# Designing a nanobody against Thioredoxin-3

The target is Thioredoxin-3, a eukaryotic member of the thioredoxin family of small redox proteins.

Target sequence: MSKVIHVTSNEELDKYLQHQRVVVDFSAEWCGPCRAIAPVFDKLSNEFTTFTFVHVDIDKVNTHPIVKEIRSVPTFYFYVNGAKVSEFSGANEATLRSTLEANI

Starting nanobody sequence: QVQLVESGGGLVQAGGSLRLSCAASGITFSDYSMAWYRQDPGKQRALVARIYTDGSTDYDDSVKGRFTISRDNAKNTVHLQMNSLKPEDTAVYYCNARNSDFGEFYWGQGTQVTVSS

Folding the sequences together gives this model.
């Protein structure tokens, strides 16, 4: 069962960024690699239960300052105690897993 | 370095026409779908028209029959022919390029269109 939270507003995104450990998948519906990695992100949400997994559609949450930074999709941002500690772009399962492991 | 440079905006009376152009550099243009978006102050950017790599098009309902998107892959340009302009069409118009296979996208800086009544 997926534990991924699909935010639809700036306020919702801000709310979840306050959690202790957060990974955000910035995505778009038109993006092939985004669709390819989505099942992996869902699976990982059940394996790394100390993280809050958040999905953001950049076309629907497009006025948020963080979303305005995104230059390709998918892009993953990692937050610990409210601070961004890592980021990468591209549908890479190995990088996604290793980055989660590094920030438990 | 990728650049999308819009031109052709300006002031025009209602009922008039404008032709917007967007010149792209730094991409393999034929691999990108191209679009025009517009933004009213305080609002999100909204799709106006898109032209896909195969030449097929999509239009917002509010501009169908009045606006025509076209592309010239030899010149790396996309155009928006805007006819029968209305004051409601007043906005900043942005060129957009995206490649769905690699998740890449780019925006221009925008060009102002102002339609006076």
């Amino acid at each position: 069962m997926s534990k991924v939270i699909h935010v639809t507003s700036n306020e919702e995104l801000d709310k979840y960024l306050q959690h202790q450990r957060v990974v955000v998948d910035f995505s778009a519906e038109w993006c092939g690699p985004c669709r390819a990695i989505a099942p992996v992100f869902d699976k990982l949400s059940n394996e790394f239960t100390t993280f809050t997994f958040v999905h953001v559609d950049i076309d629907k949450v497009n006025t948020h300052p963080i979303v305005k930074e995104i230059r390709s999709v998918p892009t993953f941002y990692f937050y610990v105690n409210g601070a961004k500690v890592s980021e990468f772009s591209g549908a890479n399962e190995a990088t996604l897993r290793s980055t989660l492991e590094a920030n438990i | 370095q990728v650049q999308l440079v819009e031109s052709g905006g300006g002031l025009v009376q209602a009922g008039g026409s404008l032709r917007l152009s967007c010149a792209a550099s730094g991409i393999t243009f034929s691999d990108y779908s191209m679009a025009w978006y517009r933004q009213d102050p305080g609002k999100q950017r909204a799709l106006v028209a898109r032209i896909y790599t195969d030449g097929s098009t999509d239009y917002d309902d509010s501009v169908k029959g009045r606006f025509t998107i076209s592309r010239d892959n030899a010149k790396n340009t996309v155009h928006l022919q805007m006819n029968s302009l209305k004051p409601e069409d007043t906005a900043v118009y942005y060129c957009n390029a995206r490649n769905s296979d690699f998740g890449e996208f780019y925006w221009g800086q925008g060009t102002q269109v102002t339609v006076s009544s």

The site takes in target Trp30, Cys31, Gly32 and Pro33, the loop from Ile58 to Thr63, and the loop from Ile70 to Val73. The nanobody meets it mainly through CDR3, its third binding loop. Numbering is sequential along each chain and follows no antibody scheme.

All structures and binding outcomes here are predicted rather than measured. Each design is built from and compared with the baseline, the best design so far.

## Design 1: Glu104Leu

Binder Glu104, in CDR3, only grazes target Trp30. What is the binding verdict on Glu104Leu?

Result: Favorable, with stronger predicted binding, and this becomes the baseline. Leu104 lightly brushes target Trp30 and Ser72. So little contact explains little, though shedding a charge at the interface edge may help.

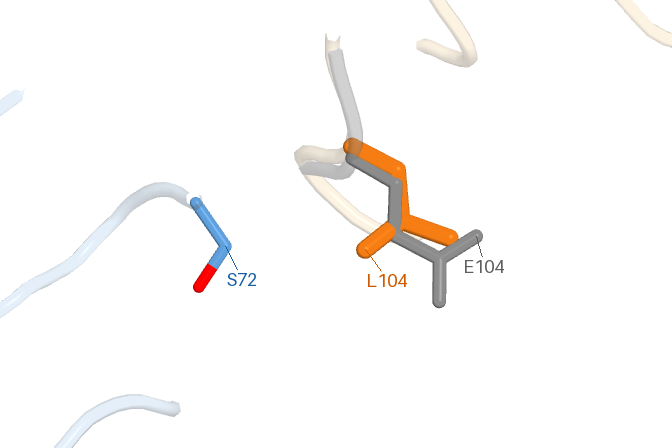
Glu104Leu beside target Ser72, with the old side chain gray, the new one orange and the target's residues blue. The close-ups each come from a single predicted structure, whose polar contacts are dashed; some don't hold up in repeat predictions, and the text doesn't count them.

## Design 2: Ser100Met and Phe105Val

In CDR3, Ser100 touches target Trp30 and shares a backbone hydrogen bond with Gly32. Binder Phe105 nestles among target Trp30, Ile58, Ile70, Arg71 and Ser72. Is this double change worth pursuing?

Result: No, it is predicted to bind worse. Met100 keeps Trp30 but loses the Gly32 bond. Val105 gains a backbone bond to Arg71 but gives up Ile70 and Ser72, and binder Gln44 changes partners. Valine may underfill the space, but neither change is isolated.

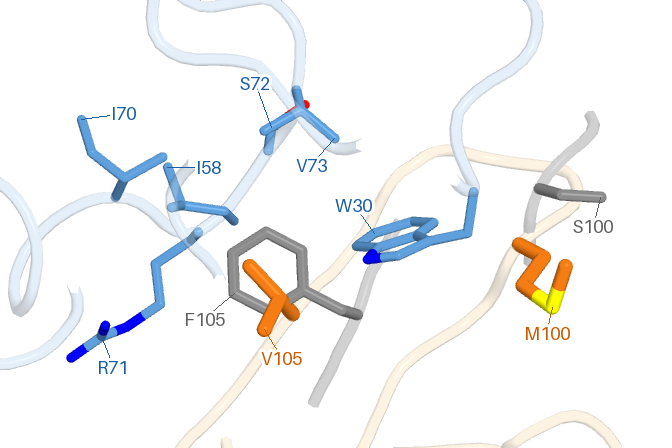
Ser100Met and Phe105Val with target Trp30, Ile58 and Ile70 to Val73.

## Design 3: Arg98Phe

Binder Arg98, in CDR3, lies against target Trp30. Does Arg98Phe improve, impair or maintain binding?

Result: It likely impairs binding greatly, and the nanobody can no longer be placed reliably. Arginine's flexible, positively charged side chain may suit the tryptophan and its surroundings better than a rigid, neutral ring.

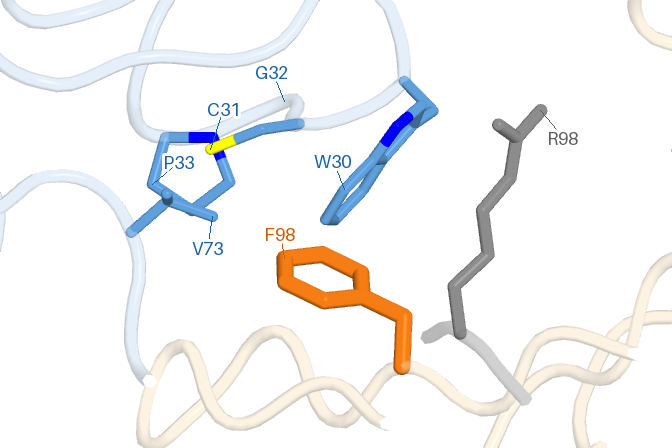
Arg98Phe with target Trp30 to Pro33 and Val73.

## Design 4: Arg98Tyr and Gly103Thr

Binder Arg98 touches target Trp30, while Gly103 in CDR3 hydrogen-bonds to target Val73, backbone to backbone. What is the verdict on replacing both?

Result: Unfavorable, with far weaker predicted binding and no dependable model of the complex. Losing arginine's charge or glycine's flexibility could each be responsible.

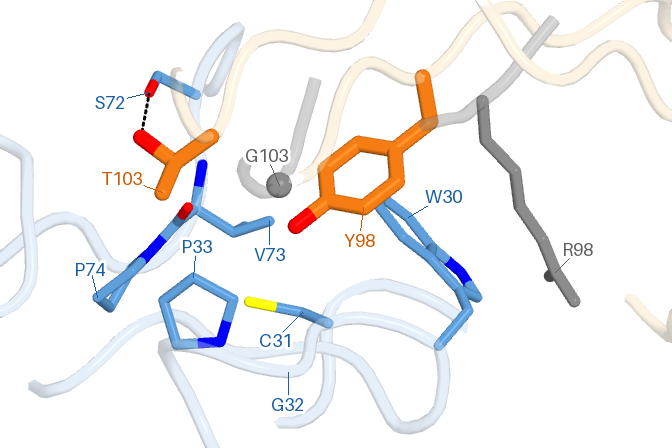
Arg98Tyr and Gly103Thr with target Trp30 to Pro33 and Ser72 to Pro74.

## Design 5: Ser100Tyr

Binder Ser100 meets target Trp30 and the backbone of Gly32. Is a tyrosine here worth pursuing?

Result: No, on this baseline it is predicted to bind worse. Tyr100 retains both interactions, so the contacts do not explain the decline.

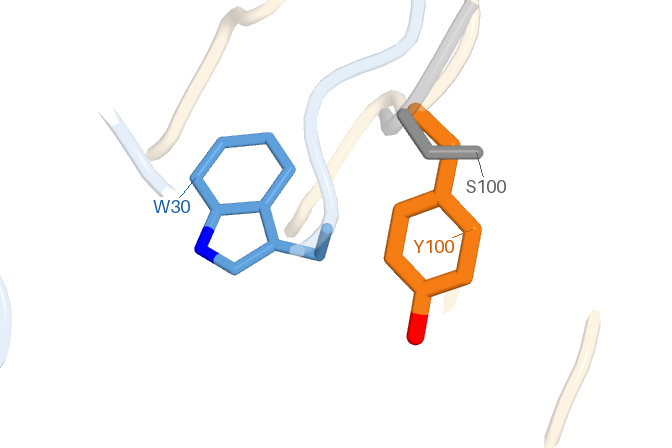
Ser100Tyr beside target Trp30.

## Design 6: Gly103Leu

Binder Gly103 has no side chain and holds target Val73 through its backbone. Does Gly103Leu improve, impair or maintain binding?

Result: It likely impairs binding greatly. Leu103 keeps the bond and touches target Trp30, Cys31, Pro33 and Val73. However, binder Ser100 loses its hold on Trp30 and Gly32, and binder Gln44 shifts. Making room for leucine may cost more than its new contacts repay.

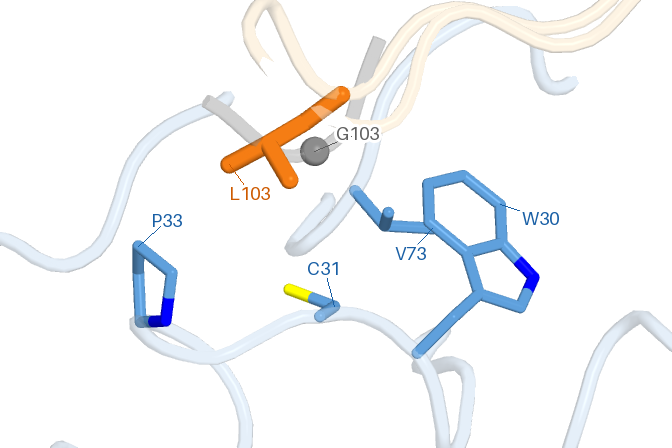
Gly103Leu with target Trp30, Cys31, Pro33 and Val73.

## Design 7: Gly103Ser

The same glycine, bonded to target Val73, now gains a small polar side chain. What is the verdict on Gly103Ser?

Result: Unfavorable, with much weaker predicted binding and an uncertain placement. Serine may sacrifice glycine's backbone freedom while offering little to the largely nonpolar patch nearby.

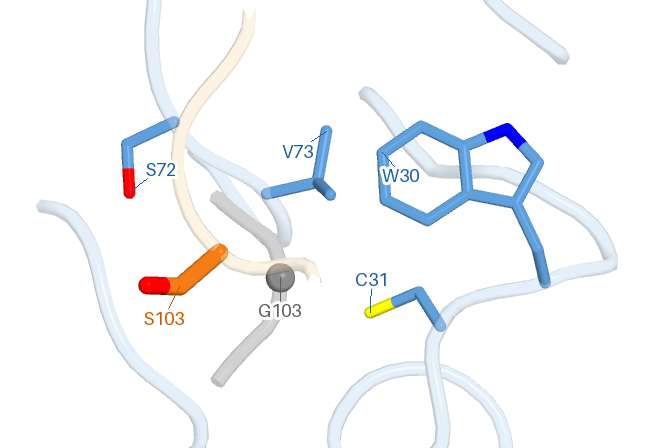
Gly103Ser with target Trp30, Cys31, Ser72 and Val73.

## Design 8: Phe105Leu

Binder Phe105 contacts target Trp30, Ile58, Ile70, Arg71 and Ser72. Is the Phe105Leu variant worth pursuing?

Result: No, it is predicted to bind far worse. Like valine, Leu105 bonds to the Arg71 backbone but loses Ile70 and Ser72. New hydrogen bonds from binder Gln44 to target Asn62 and Thr63 do not compensate. The broad phenyl ring probably fills this hollow better than smaller aliphatic groups.

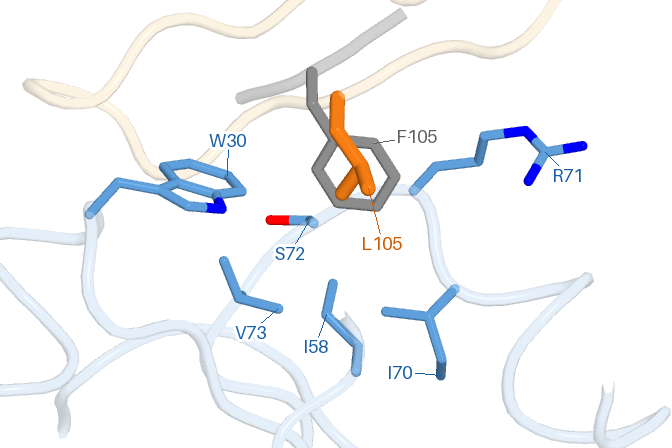
Phe105Leu with target Trp30, Ile58 and Ile70 to Val73.

## Design 9: Ser100Tyr and Gly103Phe

Binder Ser100 touches target Trp30 and bonds to Gly32, while binder Gly103 bonds to target Val73. Do aromatic rings at both positions improve, impair or maintain binding?

Result: They likely improve it, and both join Leu104 in the baseline. Tyr100 keeps Trp30 but loses the Gly32 bond. Phe103 preserves its backbone bond and covers target Trp30, Cys31, Pro33 and Val73. In the binder framework, Gln44 leaves target Asn62 for Lys60, Val61 and a hydrogen bond to Asn10.

Because Ser100Tyr alone is unfavorable, the gain appears to need Phe103, by itself or in cooperation with Tyr100. Leucine reaches the same target residues and fares poorly, so the flat ring or its tyrosine neighbor may make the difference.

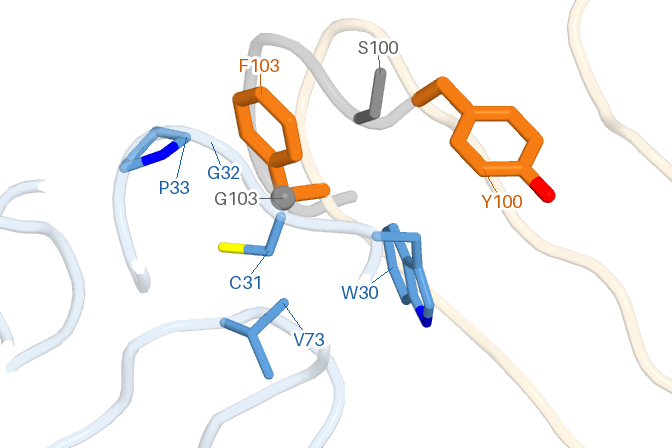
Ser100Tyr and Gly103Phe with target Trp30 to Pro33 and Val73.

## Design 10: Tyr100Ile

Binder Tyr100 now rests against target Trp30. What is the verdict on Tyr100Ile?

Result: Unfavorable, with far weaker predicted binding. Ile100 still touches Trp30, so the contacts leave this unexplained. With Phe103 present, a flat ring may fit better than a side chain that branches near the backbone.

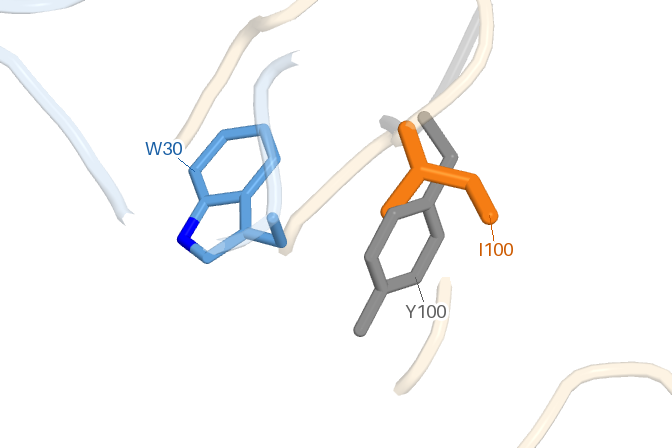
Tyr100Ile beside target Trp30.

## Design 11: Asn99Ser and Tyr106Gln

In CDR3, Asn99 skims target Trp30 and Tyr106 leans on target Arg71. Is this pair of changes worth pursuing?

Result: No, it is predicted to bind much worse. Ser99 still skims Trp30, and Gln106 keeps the Arg71 contact and adds a hydrogen bond. That bond may be a poor substitute for a ring against arginine, or Asn99 may support the loop's shape.

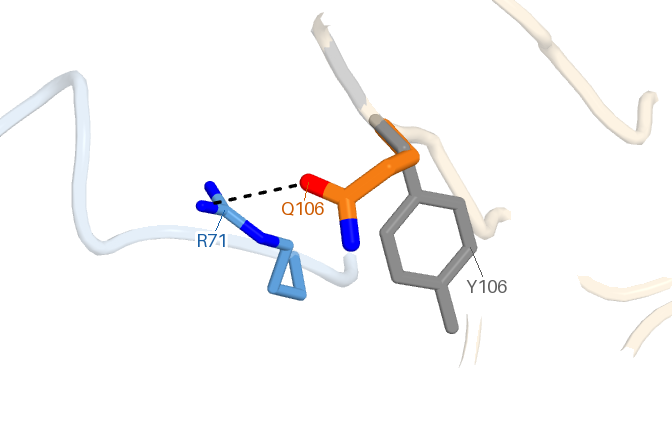
Tyr106Gln beside target Arg71.

## Design 12: Tyr100Arg and Phe105Trp

Binder Tyr100 touches target Trp30. Binder Phe105 fills its hollow and, in this baseline, also bonds to the backbone of target Arg71. Do these changes improve, impair or maintain binding?

Result: They likely impair it severely, and no trustworthy arrangement emerges. Tryptophan may be too bulky for the hollow, or arginine may replace tyrosine poorly.

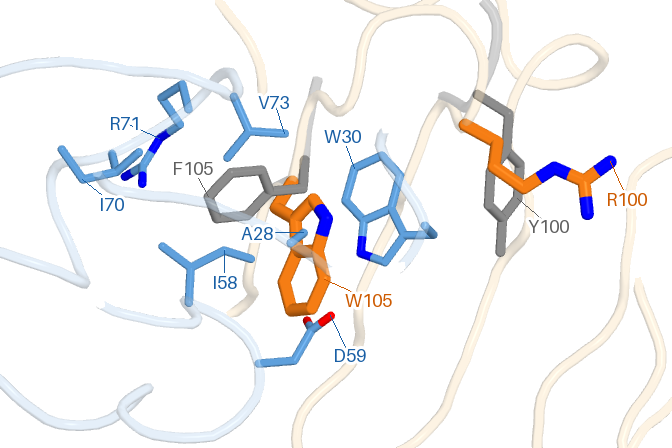
Tyr100Arg and Phe105Trp overlaid on the baseline's pose, with target residues including Trp30, Ile58, Asp59, Ile70 and Arg71.

## Design 13: Phe103Ile and Leu104Phe

Binder Phe103 covers target Trp30, Cys31, Pro33 and Val73, and binder Leu104 now sits against target Ser72. What is the verdict on changing both?

Result: Unfavorable, with far weaker predicted binding and no reliable docking position. The loss fits a preference for an aromatic over an aliphatic group at 103, but added bulk at 104 could also cause it.

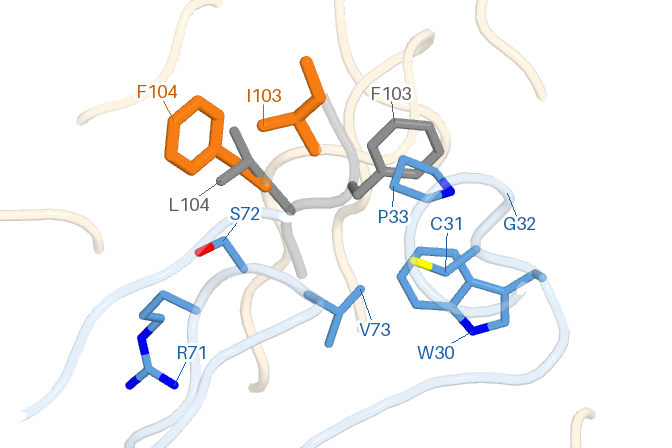
Phe103Ile and Leu104Phe with target Trp30 to Pro33 and Arg71 to Val73.

## Design 14: Phe102Leu

Binder Phe102 lies in CDR3 without any lasting contact with the target. Is the Phe102Leu variant worth pursuing?

Result: Yes, it is predicted to bind better, and it becomes the baseline. Leu102 makes no lasting contact either, so any explanation is indirect, perhaps an effect on loop shape.

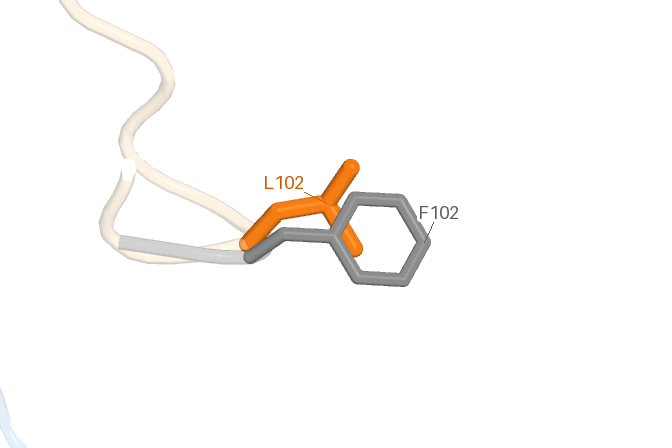
Phe102Leu, with no target residue near enough to draw.

## Design 15: Arg98Met

In this baseline, binder Arg98 touches target Trp30 and forms a salt bridge with target Asp59. Does Arg98Met improve, impair or maintain binding?

Result: It likely impairs binding greatly, leaving the bound arrangement uncertain. Methionine is long and flexible but cannot form a salt bridge. Every neutral replacement tried here fares poorly, suggesting that the charge matters.

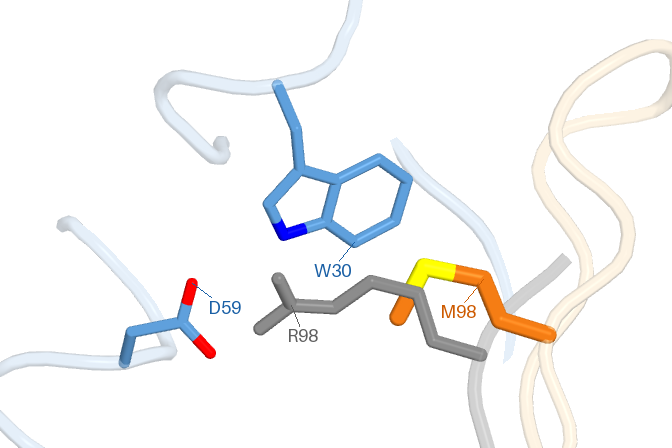
Arg98Met with target Trp30 and Asp59.

## Design 16: Ser33Ala and Asp58Glu

Binder Ser33, in CDR1, and binder Asp58, in CDR2, have no consistent target contacts. What is the verdict on these changes?

Result: Favorable, with stronger predicted binding, and both enter the baseline. Neither new residue engages the target steadily, so contacts do not explain the gain, and neither change can take sole credit.

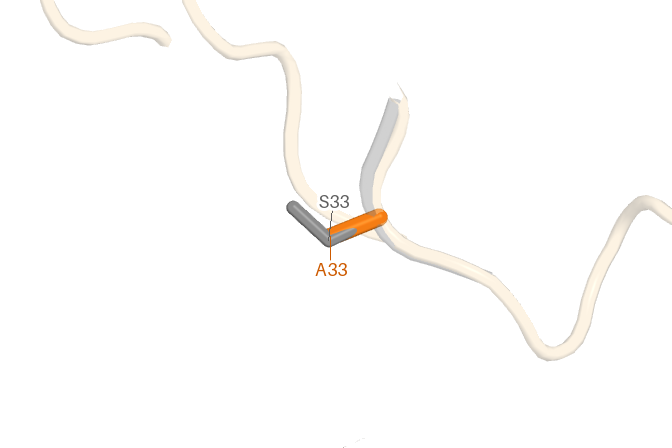
Ser33Ala, with no target residue near enough to draw.

## Design 17: Tyr100Asp and Phe103Gly

Binder Tyr100 and Phe103 both meet target Trp30, and Phe103 also reaches target Cys31, Pro33 and Val73. Is this double change worth pursuing?

Result: No, it is predicted to bind worse, and the baseline stands. Asp100 touches Trp30 and restores the backbone bond to target Gly32, while Gly103 keeps only its Val73 bond. Binder Gln44 returns to target Asn62. The regained bond probably cannot replace the lost ring contacts, though the two changes are not separated.

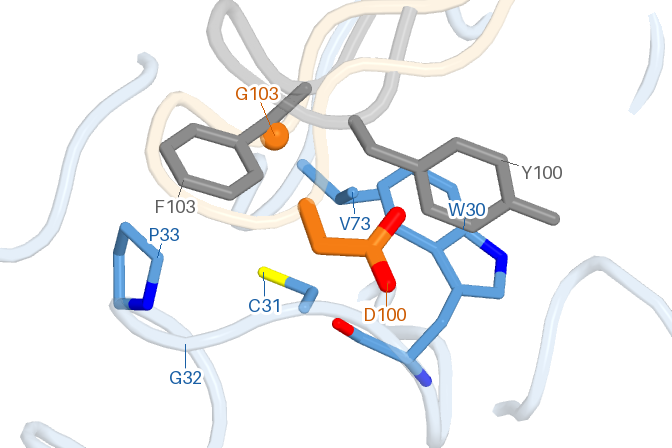
Tyr100Asp and Phe103Gly with target Trp30 to Pro33 and Val73.

## The final design

Design 16 is the best overall, with far better predicted binding than the start and a confidently modelled interface. It carries Ser33Ala, Asp58Glu, Ser100Tyr, Phe102Leu, Gly103Phe and Glu104Leu.

Final sequence: QVQLVESGGGLVQAGGSLRLSCAASGITFSDYAMAWYRQDPGKQRALVARIYTDGSTEYDDSVKGRFTISRDNAKNTVHLQMNSLKPEDTAVYYCNARNYDLFLFYWGQGTQVTVSS

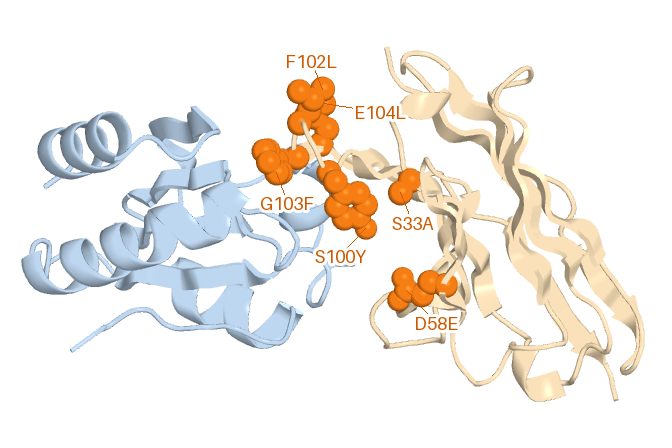
The final complex, with the target pale blue, the binder pale orange and side chains that differ from the start as orange spheres.

## What this target wants from a binder

The predictions favor a CDR3 that surrounds target Trp30 and forms backbone hydrogen bonds to target Arg71 and Val73. On the binder, that means arginine at 98 to pair with target Asp59, phenylalanine at 105 to reach target Ile58 and Ile70, and tyrosine at 100 together with phenylalanine at 103. Leucine is favored at 102 and 104, and Asn99 and Tyr106 are best retained. Ala33 and Glu58 help as a pair, while framework Gln44, Arg45 and Trp107 add contacts around target Asn62.

The predictions disfavor neutral replacements at 98, smaller aliphatic residues at 105, isoleucine at 100, and serine or leucine at 103 alongside Ser100. An extra contact or hydrogen bond does not assure better predicted binding, and a change that is unfavorable alone can belong to a favorable pair.